Researcher: The target is YALI0C15829p from Yarrowia, or possibly one domain of it: MSEFQLVSTELSSKSAEQQSVKAQIESANRQLRLIDLSRQQLETEKSDVVWQGVGKMFVKKDKTSYLEELTKDKKKGEEALDTLKKKLTYVDVSVENARKRLEQLLKAAGQEQ

The starting design is an 80-residue minibinder: GSLPDSLVAIILLVPAPEDPEEAERTLRAAAEVRKRFAGEPYVLVNVRVLEEPGGPIIIIKVRAPKSLAERVVKVLEENQ

Co-folded model of the target and the binder:
């Protein structure tokens, strides 16, 4: 396997990982948005009791307990998002390094002609 | 009649269903609550569709007297 083929394969692999991490960040942001929307719907309610839709079923919950659960879930989601953003920074660097190495190989190949 | 018992909220958020039939079932369930509880002045159905990155979010909130809440929930469950 040529050095060109090895570096091209590495670039493809790192680019795929980059897209995967970006998709995970989008999903995490959507989950945080759903948590925020749920809190908005609850904050205007005066009753101590609410029913939360979970899939096709509904669960009876104390409003205060549900708000506490949403706060905990938000904190966990923000921590997961921060981890994913750090991972993206690393993967972005890996993609750039692989790209530069490929450019150097192409430049070197052109200079030998 | 007299003043109702406490109103409770029944809340369902449905993120961008990939299946259009799920979106239709969700909206139809809310419509069925409106239909079956049309004579109840304190059963209030609110349906919103928010445009979001990654697709719309359907928000259904029903406010109902505590005494009717389980019946509203049953209608929603039966129509999903």
């Amino acid at each position: 396997m040529s050095e060109f083929q090895l570096v091209s394969t590495e670039l493809s692999s790192k680019s795929a990982e980059q897209q995967s991490v970006k998709a995970q960040i989008e999903s995490a942001n959507r989950q945080l948005r759903l948590i925020d929307l749920s809190r908005q719907q609850l904050e205007t309610e005066k009753s101590d009791v609410v029913w939360q839709g979970v899939g096709k079923m509904f669960v009876k919950k104390d409003k205060t307990s549900y708000l506490e659960e949403l706060t905990k879930d938000k904190k966990k989601g923000e921590e997961a998002l921060d981890t994913l953003k750090k991972k993206l920074t690393y993967v972005d660097v890996s993609v750039e390094n692989a790209r530069k190495r490929l450019e150097q190989l192409l430049k070197a190949a052109g200079q030998e002609q | 009649g007299s003043l109702p018992d406490s109103l409770v909220a029944i809340i369902l958020l449905v993120p961008a269903p990939e299946d259009p039939e799920e979106a239709e079932r969700t909206l139809r369930a809310a419509a069925e609550v409106r239909k079956r509880f049309a004579g109840e002045p304190y059963v209030l159905v609110n349906v919103r569709v928010l445009e979001e990155p990654g697709g719309p979010i359907i928000i259904i909130k029903v406010r109902a007297p505590k005494s009717l809440a389980e019946r509203v929930v049953k209608v929603l469950e039966e129509n999903q």

How does it sit?

Modeller: Every structure and binding outcome here comes from calculation, not measurement. The binder's first strand pairs with a target strand, Ala9 and Ile11 making backbone hydrogen bonds to the target's Trp51, and Ile11 also to Gly53. On one side, binder Leu13, Leu50, Ile57 and Ile59 cover a target helix around Leu37. On the other, binder Ile10, Leu12 and the second helix meet the target's aromatic patch, Trp51 and Phe58. Salt bridges link binder Glu52 to target Arg33, and binder Lys61 and Arg63 to target Glu45.

Researcher: Taking this as the working design, what do Ala9Leu and Ile57Val do? Ala9 rests against the target's Glu45, and Ile57, in the third strand, against its Leu34 and Leu37.

Modeller: Predicted affinity stays about level, so neither swap is kept. Leu9 adds contact with the target's Val50 and a backbone hydrogen bond to Val49, while Val57 still reaches both leucines. Binder Ile11 and Lys61 lose some contacts, perhaps offsetting the additions.

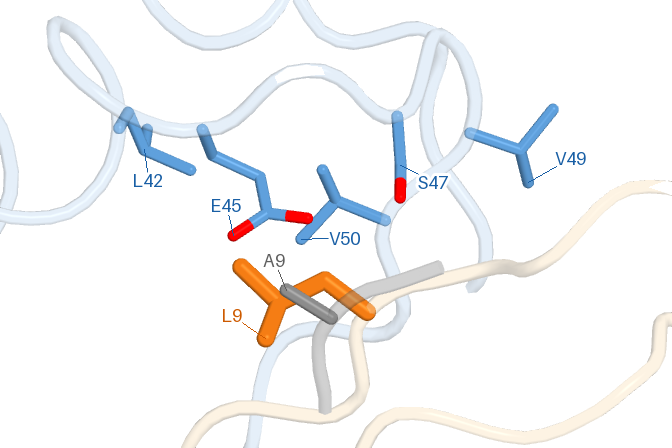
Ala9Leu near target Glu45, Val49 and Val50, with the old side chain gray, the new one orange and target residues blue. Throughout, dashed lines are the polar contacts of just the one model drawn; the text follows the consensus of the predictions, so the two can differ.

Researcher: What about Glu52Arg with Gln80Asn? Both are in loops, Glu52 pairing with the target's Arg33 and Gln80 grazing its Gly55, Lys56 and Phe58.

Modeller: This candidate is a poorer predicted binder and is dropped. Arg52 puts a positive charge beside the target's Arg33, and Asn80 no longer reaches Phe58. Repulsion is the likelier cause, though the swaps are not separated.

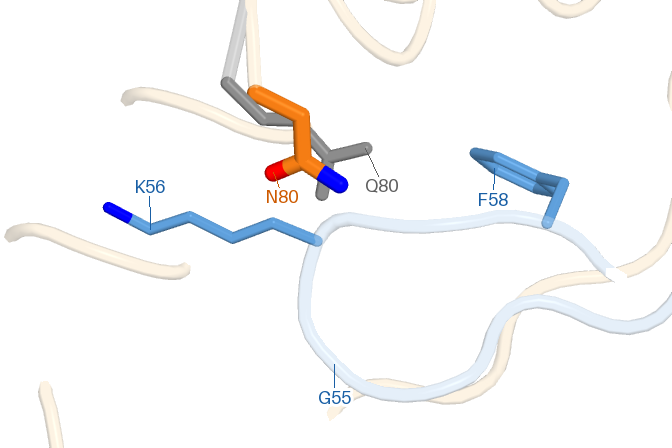
Gln80Asn beside target Gly55, Lys56 and Phe58.

Researcher: And Ala16Gly with Glu77Arg? Ala16, in a loop, brushes the target's Arg30. Glu77, in the second helix, lies against its Met57 and Phe58 and hydrogen-bonds to the Phe58 backbone.

Modeller: The calculation has no real preference, and the working design stays. Gly16 has no lasting contact, and Arg77 retains only the packing against Phe58. That hydrogen bond appears dispensable.

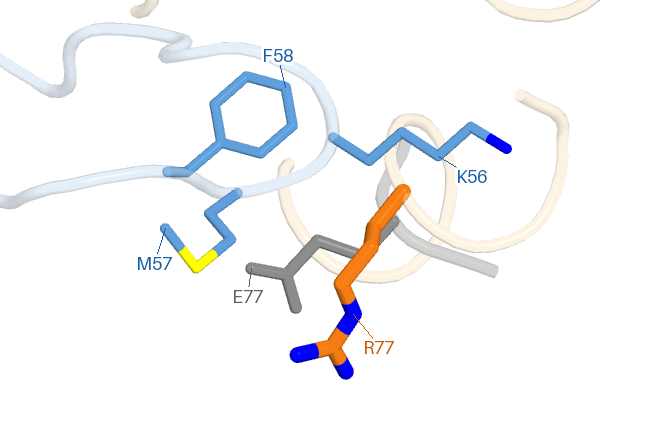
Glu77Arg with target Lys56, Met57 and Phe58.

Researcher: Arg48, in the second strand, only skims the target's Gln41. How does Arg48Gln fare?

Modeller: It is expected to make little difference and is not kept. Gln48 skims the same residue, suggesting that the charge contributes little here.

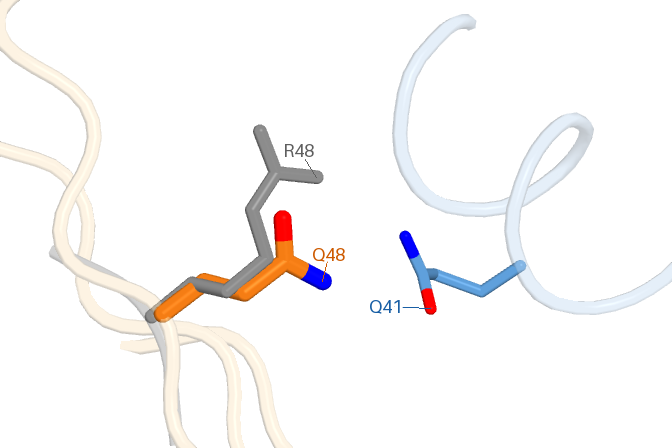
Arg48Gln next to target Gln41.

Researcher: Consider Ala9Asp with Leu50Pro. Ala9 touches the target's Glu45 and pairs with Trp51, while Leu50, in the second strand, leans on its Leu37.

Modeller: That is a large predicted loss, and both are discarded. Asp9 keeps the backbone bond but stops packing against Glu45, and Pro50 makes no stable contact. Proline lacks the amide hydrogen used in strand pairing and may disturb the binder's sheet, while aspartate brings negative charge near a glutamate. Either or both could be responsible.

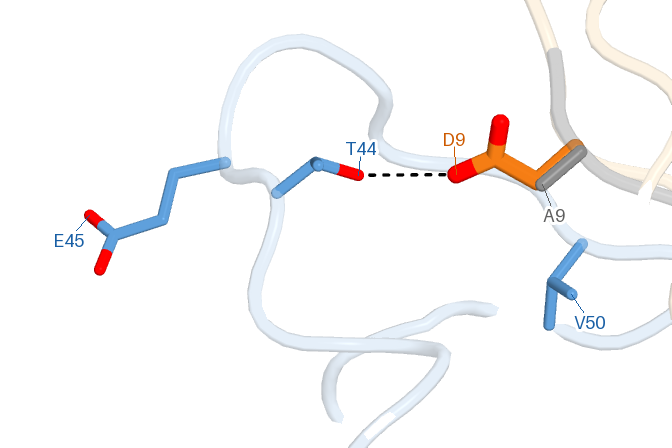
Ala9Asp near target Thr44, Glu45 and Val50.

Researcher: The backbone of binder Gly55, in a loop, hydrogen-bonds to the target's Arg30. What happens with Gly55Gln?

Modeller: Predicted binding is essentially unchanged, so glycine stays. Gln55 loses the bond and only brushes Arg30, which suggests this loop contact carries little weight.

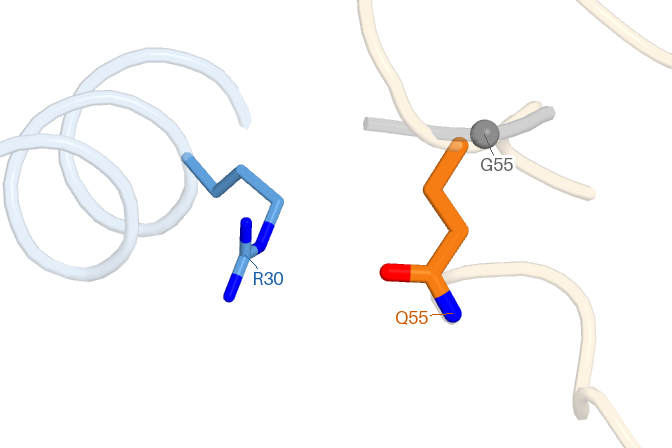
Gly55Gln beside target Arg30.

Researcher: What of Ile57Lys with Ile59Ala? In the third strand, Ile57 covers the target's Leu34 and Leu37, and Ile59 its Leu37 and Gln41.

Modeller: The calculation strongly disfavors this candidate, and it is set aside. Lys57 still meets Leu34, but Ala59 hardly reaches Gln41, and neither packs against Leu37. Binder Lys61 also loses a hydrogen bond to Gln41. Since valine is tolerated at 57, the likely problem is stripping nonpolar cover from the target helix, though the share of each swap is unknown.

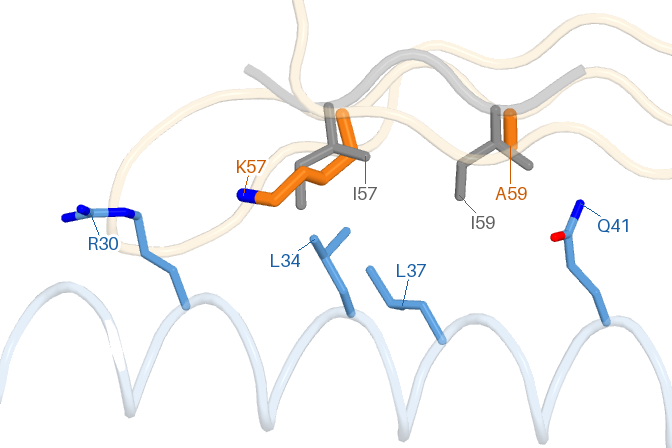
Ile57Lys and Ile59Ala with target Arg30, Leu34, Leu37 and Gln41.

Researcher: How about Ser2Pro with Val8Thr? Ser2, in the opening loop, has no lasting target contact. Val8, in the first strand, lightly touches the target's Ser47, Val49 and Trp51.

Modeller: Together they give a predicted gain, and both enter the working design. Thr8 hydrogen-bonds to the backbone of the target's Val49, while Pro2 stays clear of the interface. Binder Lys66 gains a salt bridge to target Asp48, and binder Ala69 settles against Trp51. Threonine suits strands as valine does but adds a hydroxyl, which may secure this end of the pairing. A contribution from Pro2 cannot be excluded.

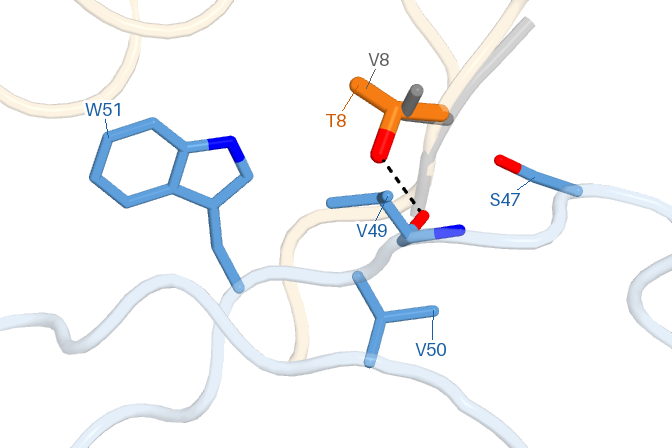
Val8Thr with target Ser47, Val49, Val50 and Trp51.

Researcher: From there, what do Leu7Asp and Ala16Pro do? Both are loop positions: the Leu7 backbone bonds to the target's Ser47, and Ala16 grazes its Arg30.

Modeller: Predicted affinity holds roughly steady, and neither is adopted. Asp7 leaves the target, and Pro16 brushes Arg30 and Leu34. Binder Thr8 takes over the Ser47 bond, while Ala9 gives up its pairing with Trp51 and packs against Val49. The strand seems to slide, trading one set of contacts for another.

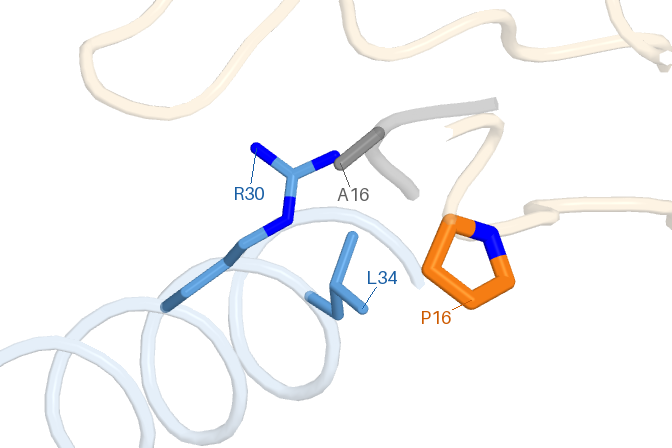
Ala16Pro near target Arg30 and Leu34, with the old binder laid onto the new pose.

Researcher: Lys61, in the third strand, hydrogen-bonds to the target's Gln41 and Thr44 and forms a salt bridge with Glu45. What does Lys61Glu do?

Modeller: It is expected to hurt, so lysine stays. Glu61 loses those bonds and sets a negative charge near Glu45, and binder Arg63 no longer packs against that glutamate. A new bond from binder Arg48 to Gln41 does not compensate. The lost bonds and the repulsion probably both matter.

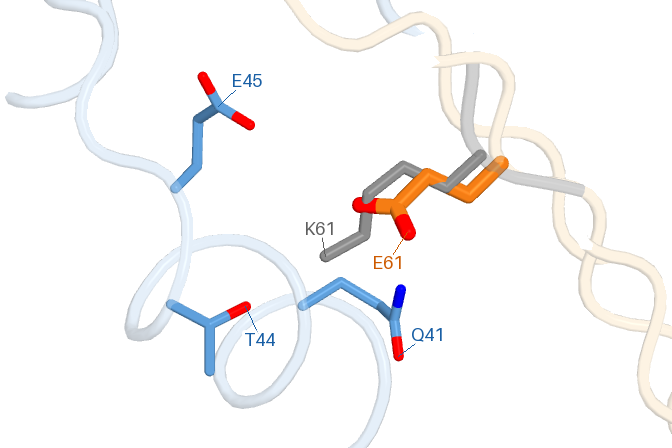
Lys61Glu facing target Gln41, Thr44 and Glu45.

Researcher: And Leu76Phe, in the second helix, where leucine rests on the target's Phe58?

Modeller: This is about as good a predicted binder as the working design, which stands. Phe76 meets the same ring, so leucine apparently gives enough nonpolar cover already.

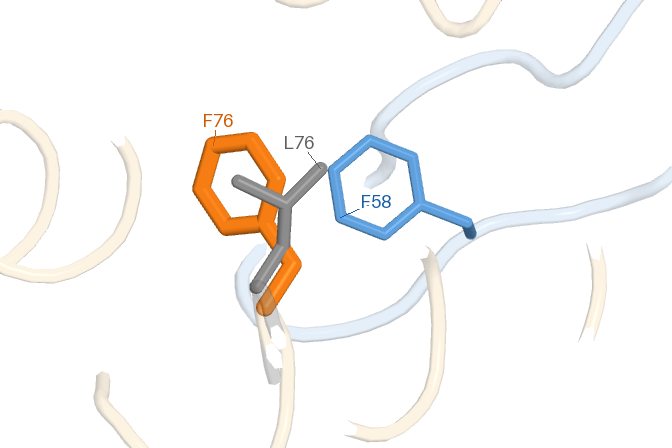
Leu76Phe against target Phe58.

Researcher: Val73, in that same helix, touches the target's Trp51 and Phe58. What about Val73Ile?

Modeller: There is no clear predicted gain or loss, and valine remains. Ile73 touches both rings, while binder Glu77 loses its bond to the Phe58 backbone. The site seems to accept an extra carbon without rewarding it.

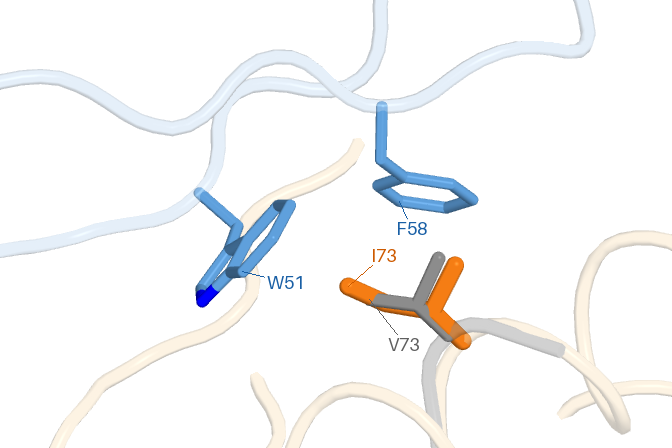
Val73Ile with target Trp51 and Phe58.

Researcher: Pro15 ends the first strand and sits against the target's Leu34. How does Pro15Lys fare?

Modeller: Predicted affinity rises, and Lys15 joins the working design. The lysine itself only brushes the target's Leu34 and Gly55, but the strand shifts by one residue. Binder Ile10 and Leu12 now make the backbone bonds to Trp51, and Thr8 trades its Val49 bond for one to Ser47. Binder Asp5 reaches target Lys46, and Val14 meets Leu34. Removing proline may let the strand settle in this register. However, a similar slide with Leu7Asp and Ala16Pro brings no predicted gain, so the contacts do not fully explain the result.

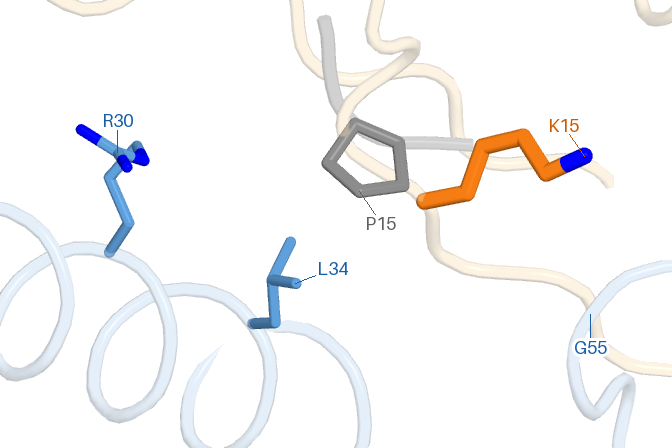
Pro15Lys near target Arg30, Leu34 and Gly55.

Researcher: In this arrangement, Arg48 still just skims the target's Gln41. What does Arg48Ala do?

Modeller: The calculation is largely indifferent, and arginine stays. Ala48 has no persistent target contact. As with glutamine here, the result suggests a peripheral position.

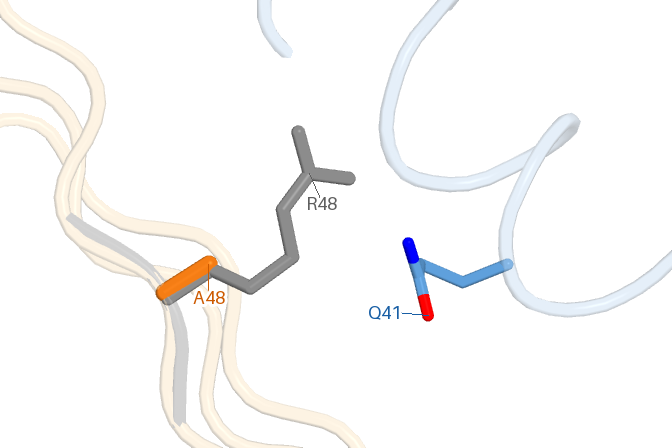
Arg48Ala near target Gln41.

Researcher: Leu13, in the first strand, now lies against the target's Gly53 and Phe58. What about Leu13Met?

Modeller: Predicted affinity hardly moves, so leucine is retained. Met13 loses Gly53 but keeps Phe58, and a flexible nonpolar chain probably covers that ring well enough.

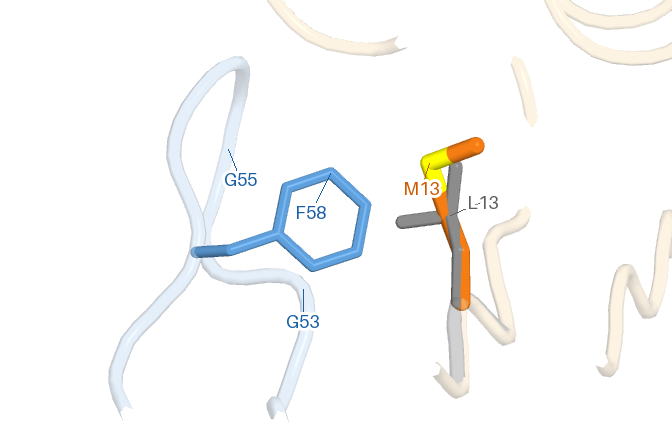
Leu13Met with target Gly53, Gly55 and Phe58.

Researcher: And Asn46Asp, in the second strand, where asparagine has no regular contact with the target?

Modeller: It is expected neither to help nor to hurt, and is left out. Asp46 also stays clear of the target, presumably too distant for its charge to matter.

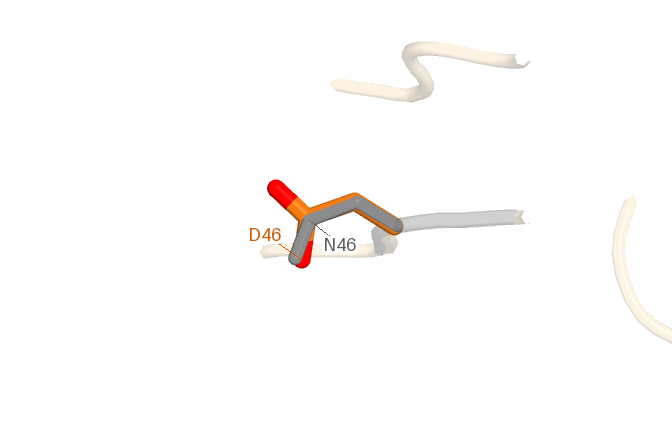
Asn46Asp, with no target residue close enough to be drawn.

Researcher: Ala16, in its loop, now rests on the target's Leu34. What happens with Ala16Ile?

Modeller: The candidate is on a par with the working design in predicted binding, so alanine stays. Ile16 keeps Leu34 and adds the target's Arg30. Given the candidates with glycine and proline here, this edge of the interface seems permissive.

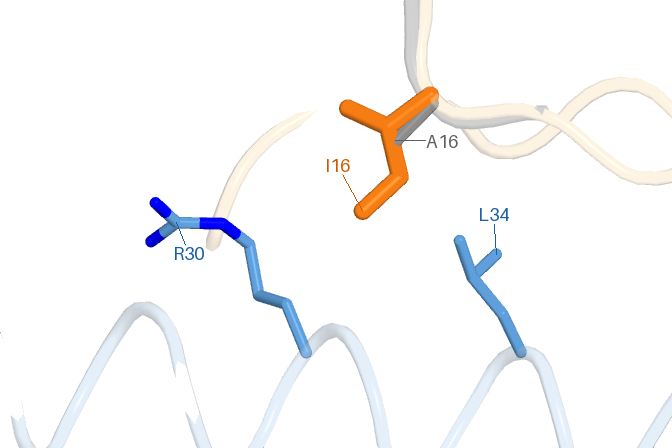
Ala16Ile beside target Arg30 and Leu34.

Researcher: What about Glu52Trp with Leu76Tyr? Glu52 forms its salt bridge with the target's Arg33, and Leu76 lies on its Phe58.

Modeller: Predicted affinity is much the same, and neither is carried forward. Trp52 lies against the target's Arg30 and Arg33, while Tyr76 keeps Phe58 and binder Glu77 stops packing there. An aromatic ring can interact well with arginine and may replace the salt bridge. That fits the idea that like charge is the trouble with Glu52Arg.

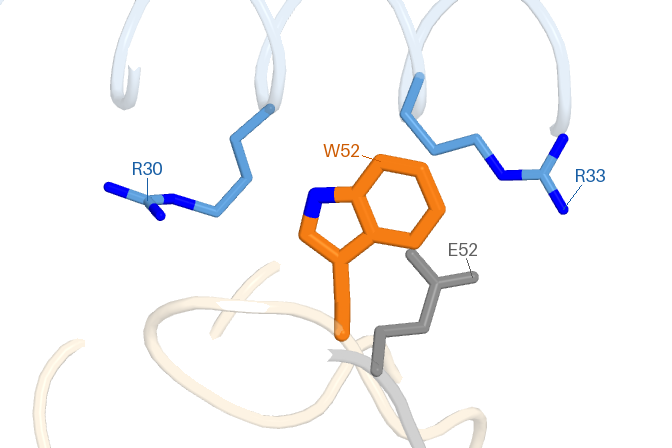
Glu52Trp with target Arg30 and Arg33.

Researcher: Which design comes out best overall?

Modeller: The one carrying Ser2Pro, Val8Thr and Pro15Lys: GPLPDSLTAIILLVKAPEDPEEAERTLRAAAEVRKRFAGEPYVLVNVRVLEEPGGPIIIIKVRAPKSLAERVVKVLEENQ

It is a far better predicted binder than the starting design, and its interface is modelled with confidence.

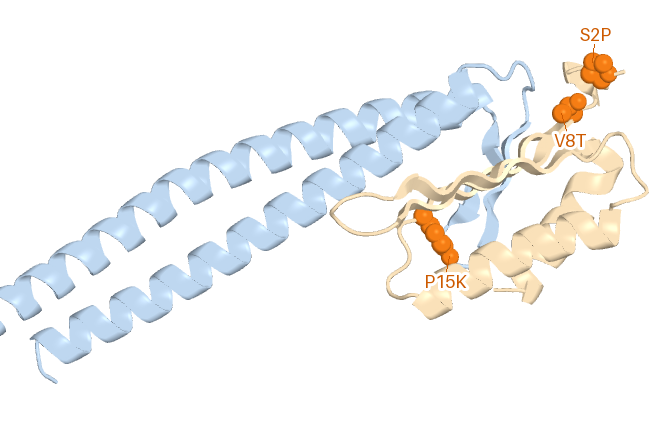
The final complex, with the target pale blue, the binder pale orange and the side chains that differ from the start as orange spheres.

Researcher: So what does this target want from a binder?

Modeller: The predictions favor a strand paired with the target's Val49, Trp51 and Gly53, here through the backbones of binder Ile10 and Leu12. They favor lysine over proline at that strand's far end, position 15, and threonine at 8, at least alongside Pro2.

Nonpolar side chains carry both flanks. Binder Val14, Leu50, Ile57 and Ile59 cover the target helix at Leu34 and Leu37, while binder Ile11, Leu13, Val73 and Leu76 cover its aromatic patch. Larger side chains at 73 or 76 bring no predicted benefit. The calculation also favors complementary charge: lysine at binder 61, backed by Arg63, faces the target's Glu45, and glutamate at 52, or apparently tryptophan, suits its Arg33. Binder positions 16, 46, 48 and 55 look permissive.

The things to avoid are like charges facing the target's Glu45 or Arg33, and probably proline within the binder's sheet or charged and very small residues in place of the cover over Leu37. Only the charge reversal at 61 is seen in isolation, so the other warnings are inferences from paired swaps.